Shaping a nanobody against a Cellulomonas DUF3892 protein

This site on the DUF3892 domain-containing protein from Cellulomonas mixes two kinds of chemistry. Tryptophans and small aliphatic side chains lie among acidic residues, across a helix, strands and loops. A binder has to cover the nonpolar surface without stripping water from charged groups that it cannot pair. All structures and outcomes here are computed predictions, and none has been checked by experiment.

The target sequence is MSIRITHIRLSDGIRDHEHITDVRWTSREDHGEGVSSSAAVVKWIDKEGGRAFVGSNGTEQRVTTVHPAFGTAHLRTCADGSWTDNLLALDEF

The starting nanobody is DVQLVESGGGSVQAGGSLRLSCAASGKTLSDLGIGWFRQAPGKEREGVAAGRLEYGMEYYADSVKGRFTVSLDNAENTVYLQMNSLKPEDTALYYCAARLSRSMFSLSPENYDYWGQGTQVTVSS

Predicted complex (target, then binder):
């Protein structure tokens, strides 16, 4: 099971990774669509090996979890061993 | 070793609501991938909702999104399907299903290991 994140919800209108509160996503294997908190997706990736992506058609980037020493665990995209900001480019919902 | 029992089906008018229950024994539902499925007469069984409910990861078929909601009651080891704004097209035998794979949940019935007996939902116009 893997998902494509298509939209983000931001707290207080602040566009950064720690303010992404919820994501809308689609299943990459069937026609399902869901909405989950960022915390839920972090736990799903960490605890169950869940796979999440942003983008499509050969431009997909893997979503990973970030656990800062100070601050909130959150989601970020990654390409070639470096973090990227493709989640922040998504439309809000 | 996992037993699932659905309940809460019945007859309602179009636009009405029903809540289905799926009680489990043998394993804790919070440790499983959960799916709700339905089968109308003469049609193949289709997925309506699936998820890993302990983490709040769930999703819905396009035909029911916005109308159906799944939830988990850990204390009762029971999953619910809240069905609102029901249409005659929702008439079917509804099944609860569970899968042992911790990372896997889908709307595809072949991915599920345990099935309930089903509960009938009938929506009249």
């Amino acid at each position: 099971m893997s998902i494509r994140i298509t939209h983000i919800r931001l707290s207080d209108g602040i566009r950064d990774h720690e303010h992404i509160t919820d994501v809308r996503w689609t299943s990459r294997e069937d026609h399902g669509e869901g909405v989950s908190s960022s915390a839920a997706v972090v736990k799903w990736i960490d605890k169950e090996g869940g796979r999440a992506f942003v983008g499509s058609n050969g431009t997909e980037q893997r979503v990973t979890t970030v656990h800062p020493a100070f601050g909130t665990a959150h989601l970020r995209t990654c390409a070639d061993g470096s973090w990227t900001d493709n989640l922040l480019a998504l439309d809000e919902f | 070793d996992v037993q699932l029992v659905e309940s809460g089906g019945g007859s309602v008018q179009a636009g009405g609501s029903l809540r289905l229950s799926c009680a489990a024994s043998g394993k804790t539902l919070s440790d499983l991938g959960i799916g709700w499925f339905r089968q109308a007469p003469g049609k193949e069984r289709e997925g309506v909702a699936a998820g890993r409910l302990e983490y709040g990861m769930e999703y819905y078929a396009d035909s029911v999104k916005g109308r159906f909601t799944v939830s988990l009651d850990n204390a009762e080891n029971t999953v619910y399907l809240q069905m609102n704004s029901l249409k005659p097209e929702d008439t079917a035998l509804y099944y609860c299903a569970a899968r042992l794979s911790r990372s896997m949940f889908s709307l595809s019935p072949e991915n599920y290991d345990y099935w309930g007996q089903g509960t009938q939902v009938t929506v009249s116009s």

Numbering runs sequentially along each chain, without an antibody scheme. Every replacement is in the binder, and each mutant is compared with the baseline, the best design so far. The starting nanobody cannot be placed reliably on the target, so its residues have no assignable contacts.

We begin with Ser103→Thr, which adds a methyl group in CDR3. Predicted binding is reduced, and the binder's placement remains uncertain.

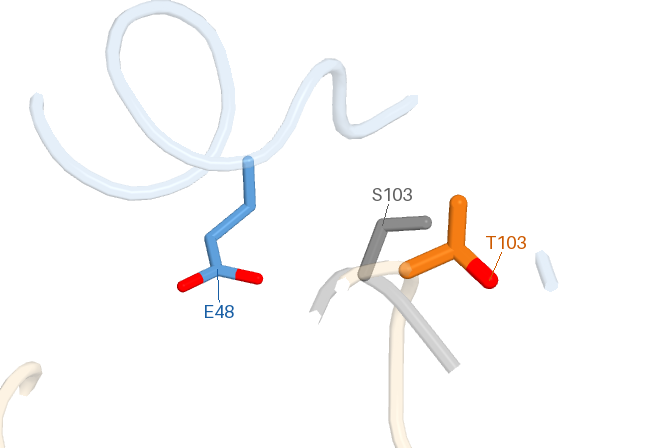
Ser103→Thr near target Glu48, with the old side chain gray, the new one orange and target residues blue. Only one of the repeated predictions is pictured each time, with dashes for its possible hydrogen bonds; the discussion ignores those that don't recur across predictions.

Met57→Tyr exchanges a flexible thioether in CDR2 for an aromatic ring. This scores below the baseline, with no dependable contacts to say why.

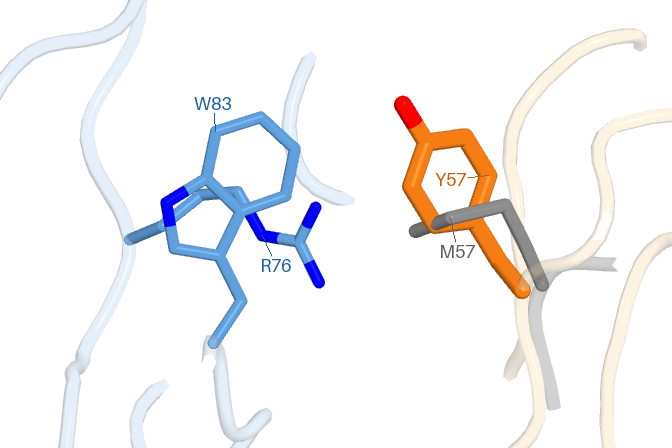
Met57→Tyr with target Arg76 and Trp83, the old binder overlaid on the new pose.

Leu107→Val shortens an aliphatic side chain in CDR3. The mutant comes out behind in the prediction and still lacks a defined interface.

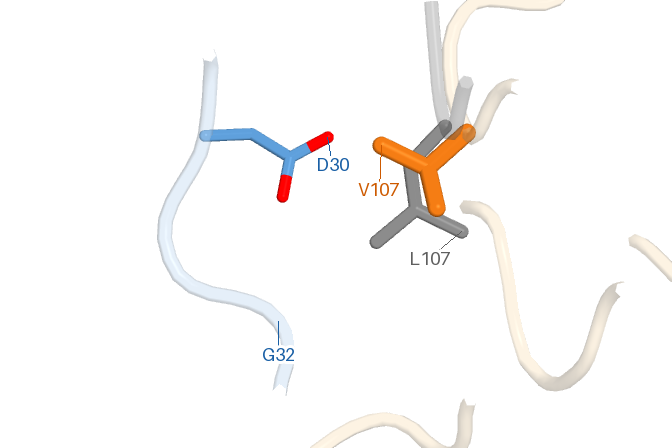
Leu107→Val with target Asp30 and Gly32.

Next door, Ser106→Tyr keeps a hydroxyl but mounts it on a large ring. The modelled interaction gets weaker, and the docking stays unresolved.

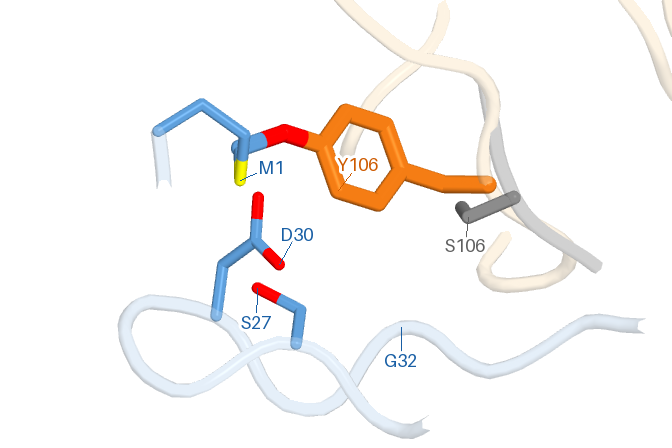
Ser106→Tyr with target Met1, Ser27, Asp30 and Gly32, the old binder overlaid on the new pose.

Tyr59→Trp enlarges a CDR2 aromatic. It is predicted to bind worse, again without a trustworthy geometry.

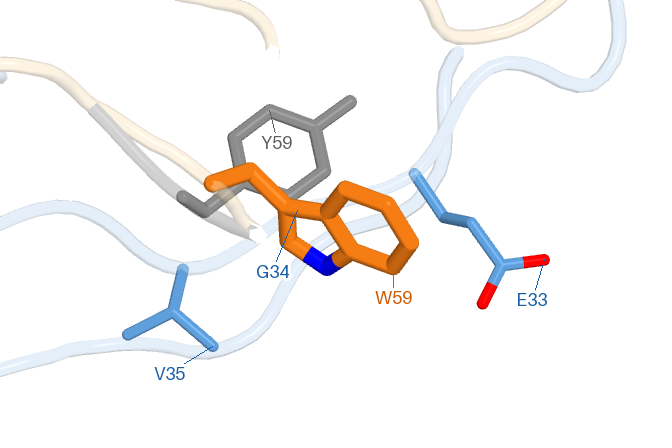
Tyr59→Trp with target Glu33, Gly34 and Val35, the old binder overlaid on the new pose.

Arg52→Leu/Tyr55→Asn/Leu107→Val removes a charge and a ring from CDR2 while trimming CDR3. The combination scores below the baseline and settles on no clear orientation.

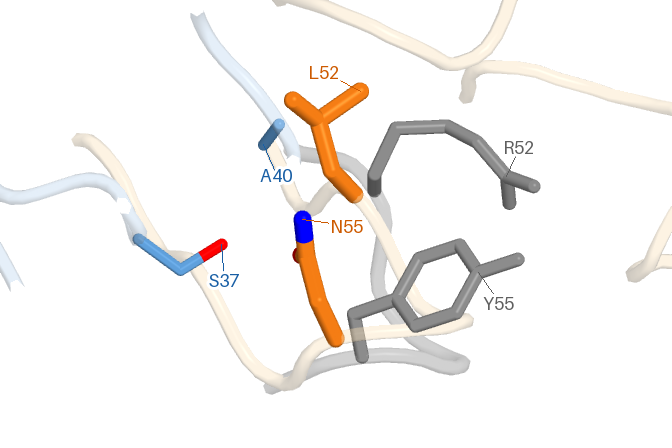
Tyr55→Asn and Arg52→Leu with target Ser37 and Ala40, the old binder overlaid on the new pose.

Glu58→Gln/Tyr59→Asp/Leu107→Pro shifts a negative charge along CDR2 and constrains the CDR3 backbone. Predicted binding falls, and the complex is too uncertain to interpret.

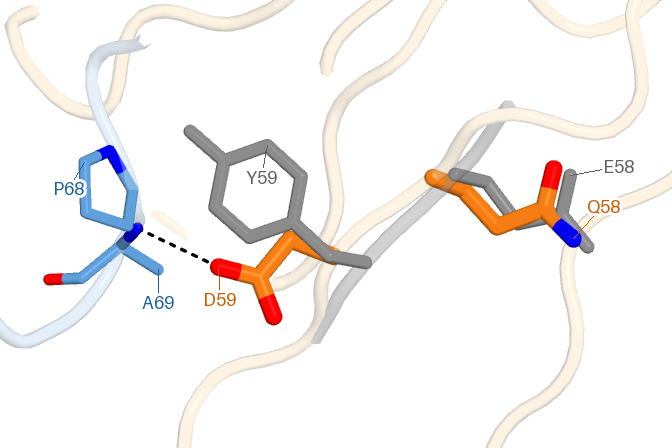
Tyr59→Asp and Glu58→Gln with target Pro68 and Ala69, the old binder overlaid on the new pose.

Arg52→Asp reverses a charge in CDR2. It comes out behind in the prediction. A carboxylate may be unwelcome near an acidic site, though no reliable structure backs that inference.

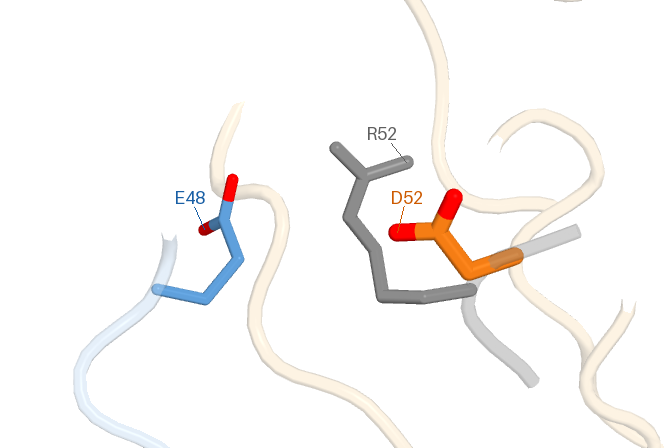
Arg52→Asp with target Glu48.

Tyr55→Phe/Tyr59→Gly/Phe105→Leu strips a hydroxyl and a ring from CDR2 and another ring from CDR3. The modelled interaction weakens, with no credible docking, and the starting sequence remains the baseline.

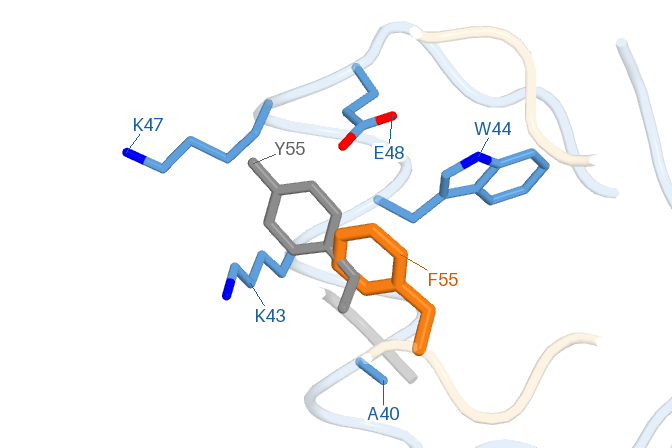
Tyr55→Phe with target Ala40, Lys43, Trp44, Lys47 and Glu48.

Arg102→Pro swaps a long, positive CDR3 side chain for a ring that restricts the backbone. Predicted binding is greatly improved, and this becomes the baseline. The binder now has a well-defined position, yet Pro102 only grazes target Glu48. The benefit is therefore probably indirect: proline may favor a loop shape that fits, or the arginine may have been in the way.

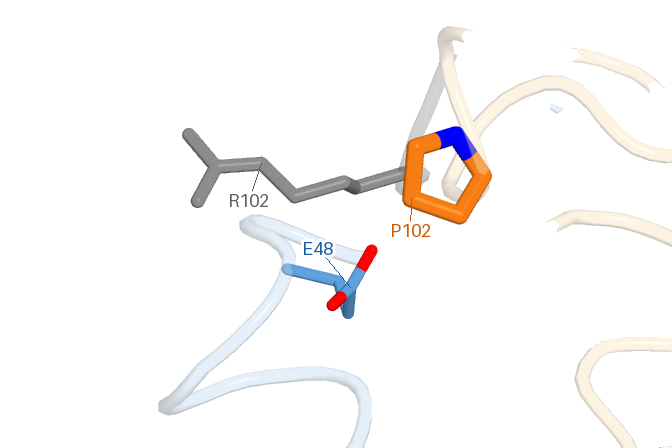
Arg102→Pro with target Glu48.

With Pro102 in place, Gly56→Ala alters a CDR2 residue whose backbone hydrogen-bonds to Ser36 on a target strand. The mutant scores far below the baseline and can no longer be placed with confidence. Glycine allows close approaches and backbone angles that alanine resists, and either could matter here.

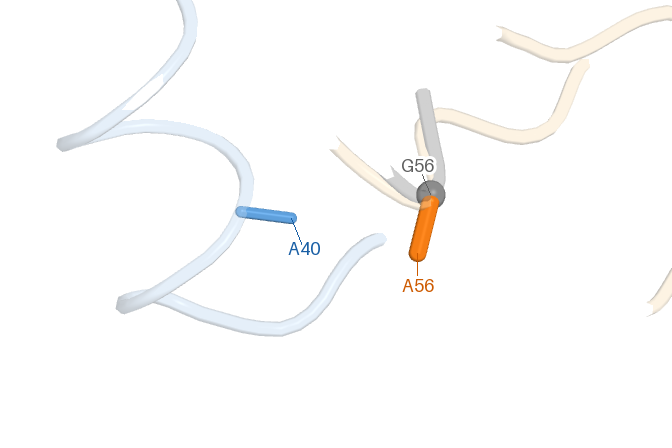
Gly56→Ala with target Ala40.

Tyr59→Phe removes just a hydroxyl. In the baseline, this tyrosine lies against target Met1, Trp25, Ser27, Asp30, Gly32 and Glu33, and hydrogen-bonds to that aspartate. Predicted binding drops sharply, and the defined docking is lost. Since the ring is retained, the hydrogen bond looks like an anchor for the interface.

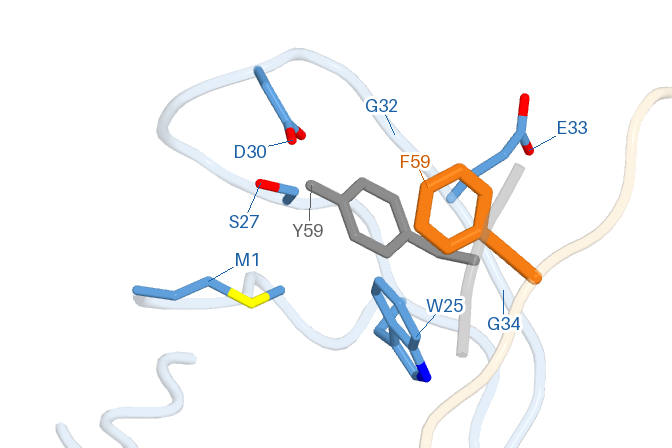
Tyr59→Phe with target residues including Trp25, Ser27 and Asp30.

Tyr55→Ile changes the CDR2 residue that rests on Lys43, Trp44, Lys47 and Glu48 along the target helix and hydrogen-bonds to the glutamate. The mutant is predicted to bind better and is carried forward. Ile55 keeps target Lys43, Trp44 and Glu48, gives up Lys47 and the hydrogen bond, and picks up target Ala40, which binder Met57 releases. A compact, branched hydrocarbon probably fits this face well enough to outweigh a polar bond that water can replace.

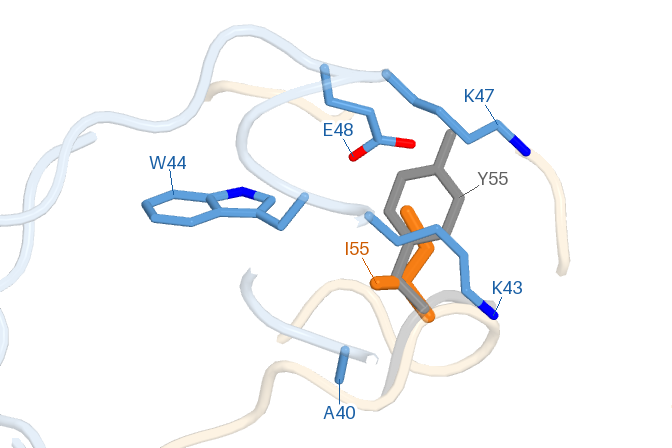
Tyr55→Ile with target Ala40, Lys43, Trp44, Lys47 and Glu48.

Tyr59→Trp now recurs on this baseline, where the tyrosine retains the same neighbors and its bond to target Asp30. The modelled interaction gets much weaker, and the placement becomes unreliable. An indole can donate a hydrogen bond, but it is bulkier and its donor sits elsewhere. Together with the phenylalanine result, this suggests that both the size of tyrosine and the position of its hydroxyl matter.

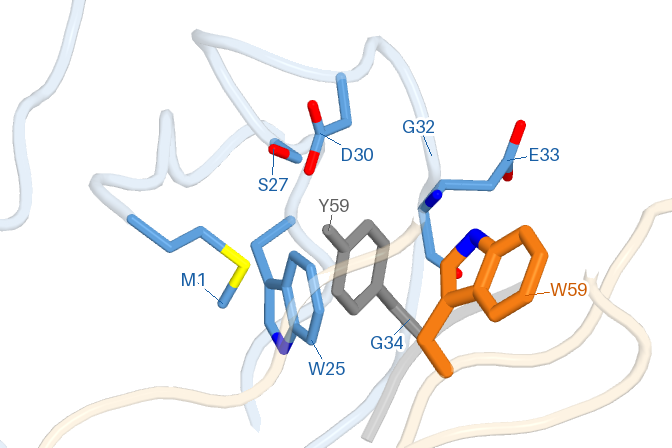
Tyr59→Trp with target residues including Met1, Trp25, Asp30 and Glu33.

Ser103→Ala/Met104→Lys/Ser108→Tyr changes lightly engaged CDR3 positions. Ser103 brushes target Met1 and Glu48, Met104 brushes the same methionine, and Ser108 has no persistent partner. The mutant comes out ahead in the prediction, and all three replacements join the baseline. Ala103 sits against target Glu48, while Lys104 still only skims target Met1. Tyr108 reaches a target loop, hydrogen-bonding to the backbone of its Glu29 and leaning on its Asp30. That added reach is a plausible contributor, as is a positive charge near an acidic surface, but the three effects cannot be separated.

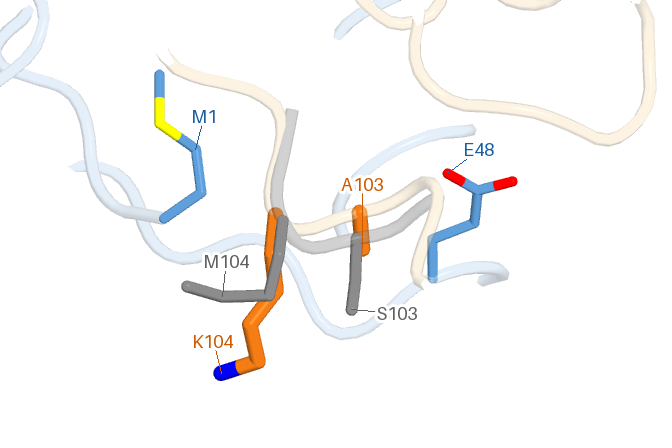
Ser103→Ala and Met104→Lys with target Met1 and Glu48.

Gly33→Asn/Glu54→Ser/Glu58→Ser adds an amide to CDR1 and removes two acids from CDR2. Binder Gly33 and Glu54 make no lasting contact, and Glu58 lightly touches target Trp25, Gly34, Val35 and Ser36. Predicted binding is essentially unchanged, so the baseline stays. Asn33 and Ser54 remain unengaged, and Ser58 keeps the same faint contacts. Elsewhere, binder Lys104 gains a salt bridge to target Glu29, while Ile55 loses its contact with target Trp44 and Tyr59 with target Met1. These shifts may simply cancel.

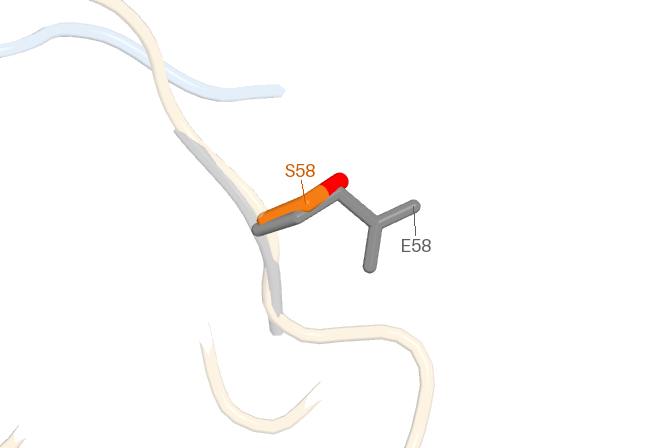
Glu58→Ser, with no target residue near enough to be drawn.

Glu58→Arg/Lys104→Ser/Ser106→Tyr also involves glancing contacts: Glu58 with the target strands, Lys104 with target Met1 and Ser106 with target Asp30. It scores far below the baseline. Arg58 and Ser104 touch what their predecessors did, while Tyr106 lies against target Met1 and Glu29 and hydrogen-bonds to the methionine's backbone. Binder Met57 also regains target Ala40. These added contacts do not explain the loss, and no single replacement can be blamed, although Ser106→Tyr alone also lowers predicted binding in the starting design.

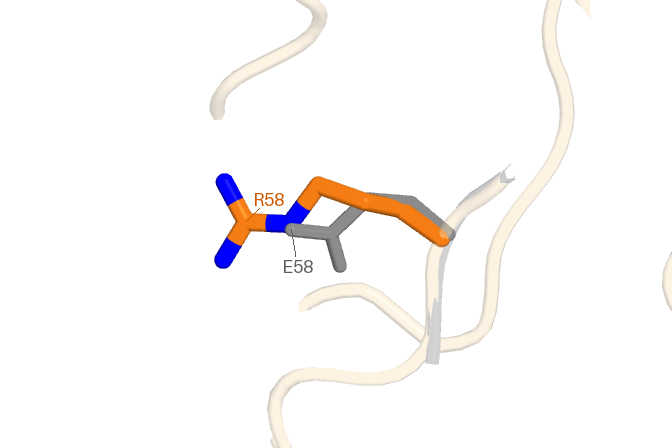
Glu58→Arg, with no target residue close enough to appear.

Ile55→Trp puts a large aromatic where isoleucine meets target Ala40, Lys43, Trp44 and Glu48. Predicted binding is reduced. Trp55 contacts target Lys43, Lys47 and Glu48 and restores the hydrogen bond to the glutamate, but it leaves target Trp44 and cedes Ala40 to binder Met57. Both tyrosine and tryptophan thus make that bond and trail isoleucine, which suggests that nonpolar fit near target Ala40 counts for more.

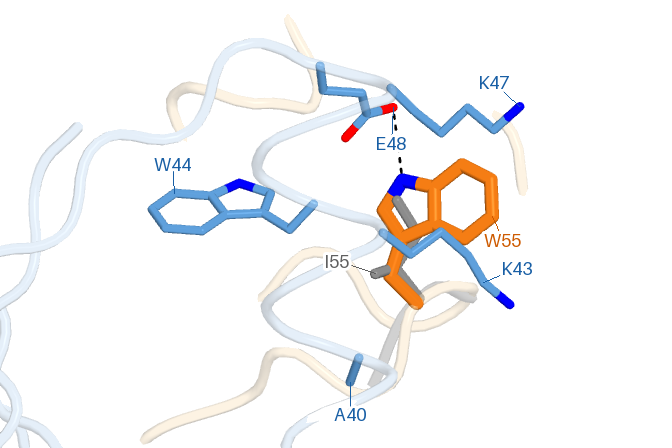
Ile55→Trp with target Ala40, Lys43, Trp44, Lys47 and Glu48.

The best design carries Tyr55→Ile/Arg102→Pro/Ser103→Ala/Met104→Lys/Ser108→Tyr. It is predicted to bind far better than the start, through a confidently modelled interface.

Its sequence is DVQLVESGGGSVQAGGSLRLSCAASGKTLSDLGIGWFRQAPGKEREGVAAGRLEIGMEYYADSVKGRFTVSLDNAENTVYLQMNSLKPEDTALYYCAARLSPAKFSLYPENYDYWGQGTQVTVSS

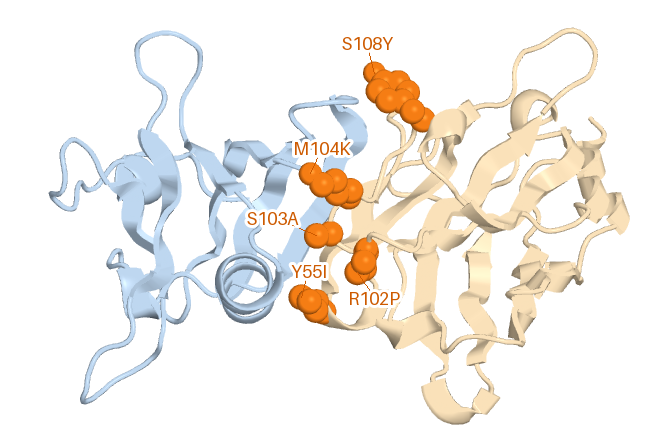
The final complex, with the target pale blue, the binder pale orange and the side chains that differ from the start as orange spheres.

The predictions favor a binder whose CDR2 spans the target's strands and helix. They call for tyrosine at 59, bonded to target Asp30, glycine at 56, with its backbone bonded to target Ser36, and a compact nonpolar residue such as isoleucine at 55. Around these, binder Met57 covers target Trp25, Val41 and Trp44, and Arg52 forms a salt bridge with target Glu48. The framework holds target Glu33 through a backbone hydrogen bond from Tyr60 and a salt bridge from Lys65.

In CDR3 they favor proline at 102, probably for loop shape, with Ala103, Lys104 and Tyr108 supported as a set. Binder Phe105 rests on target Met1 and Trp44, and Leu107 holds target Asp30 through packing and a backbone hydrogen bond. The changes to avoid are adding a side chain at 56, exchanging Tyr59 for phenylalanine or tryptophan, placing tyrosine or tryptophan at 55, and combining Arg58, Ser104 and Tyr106.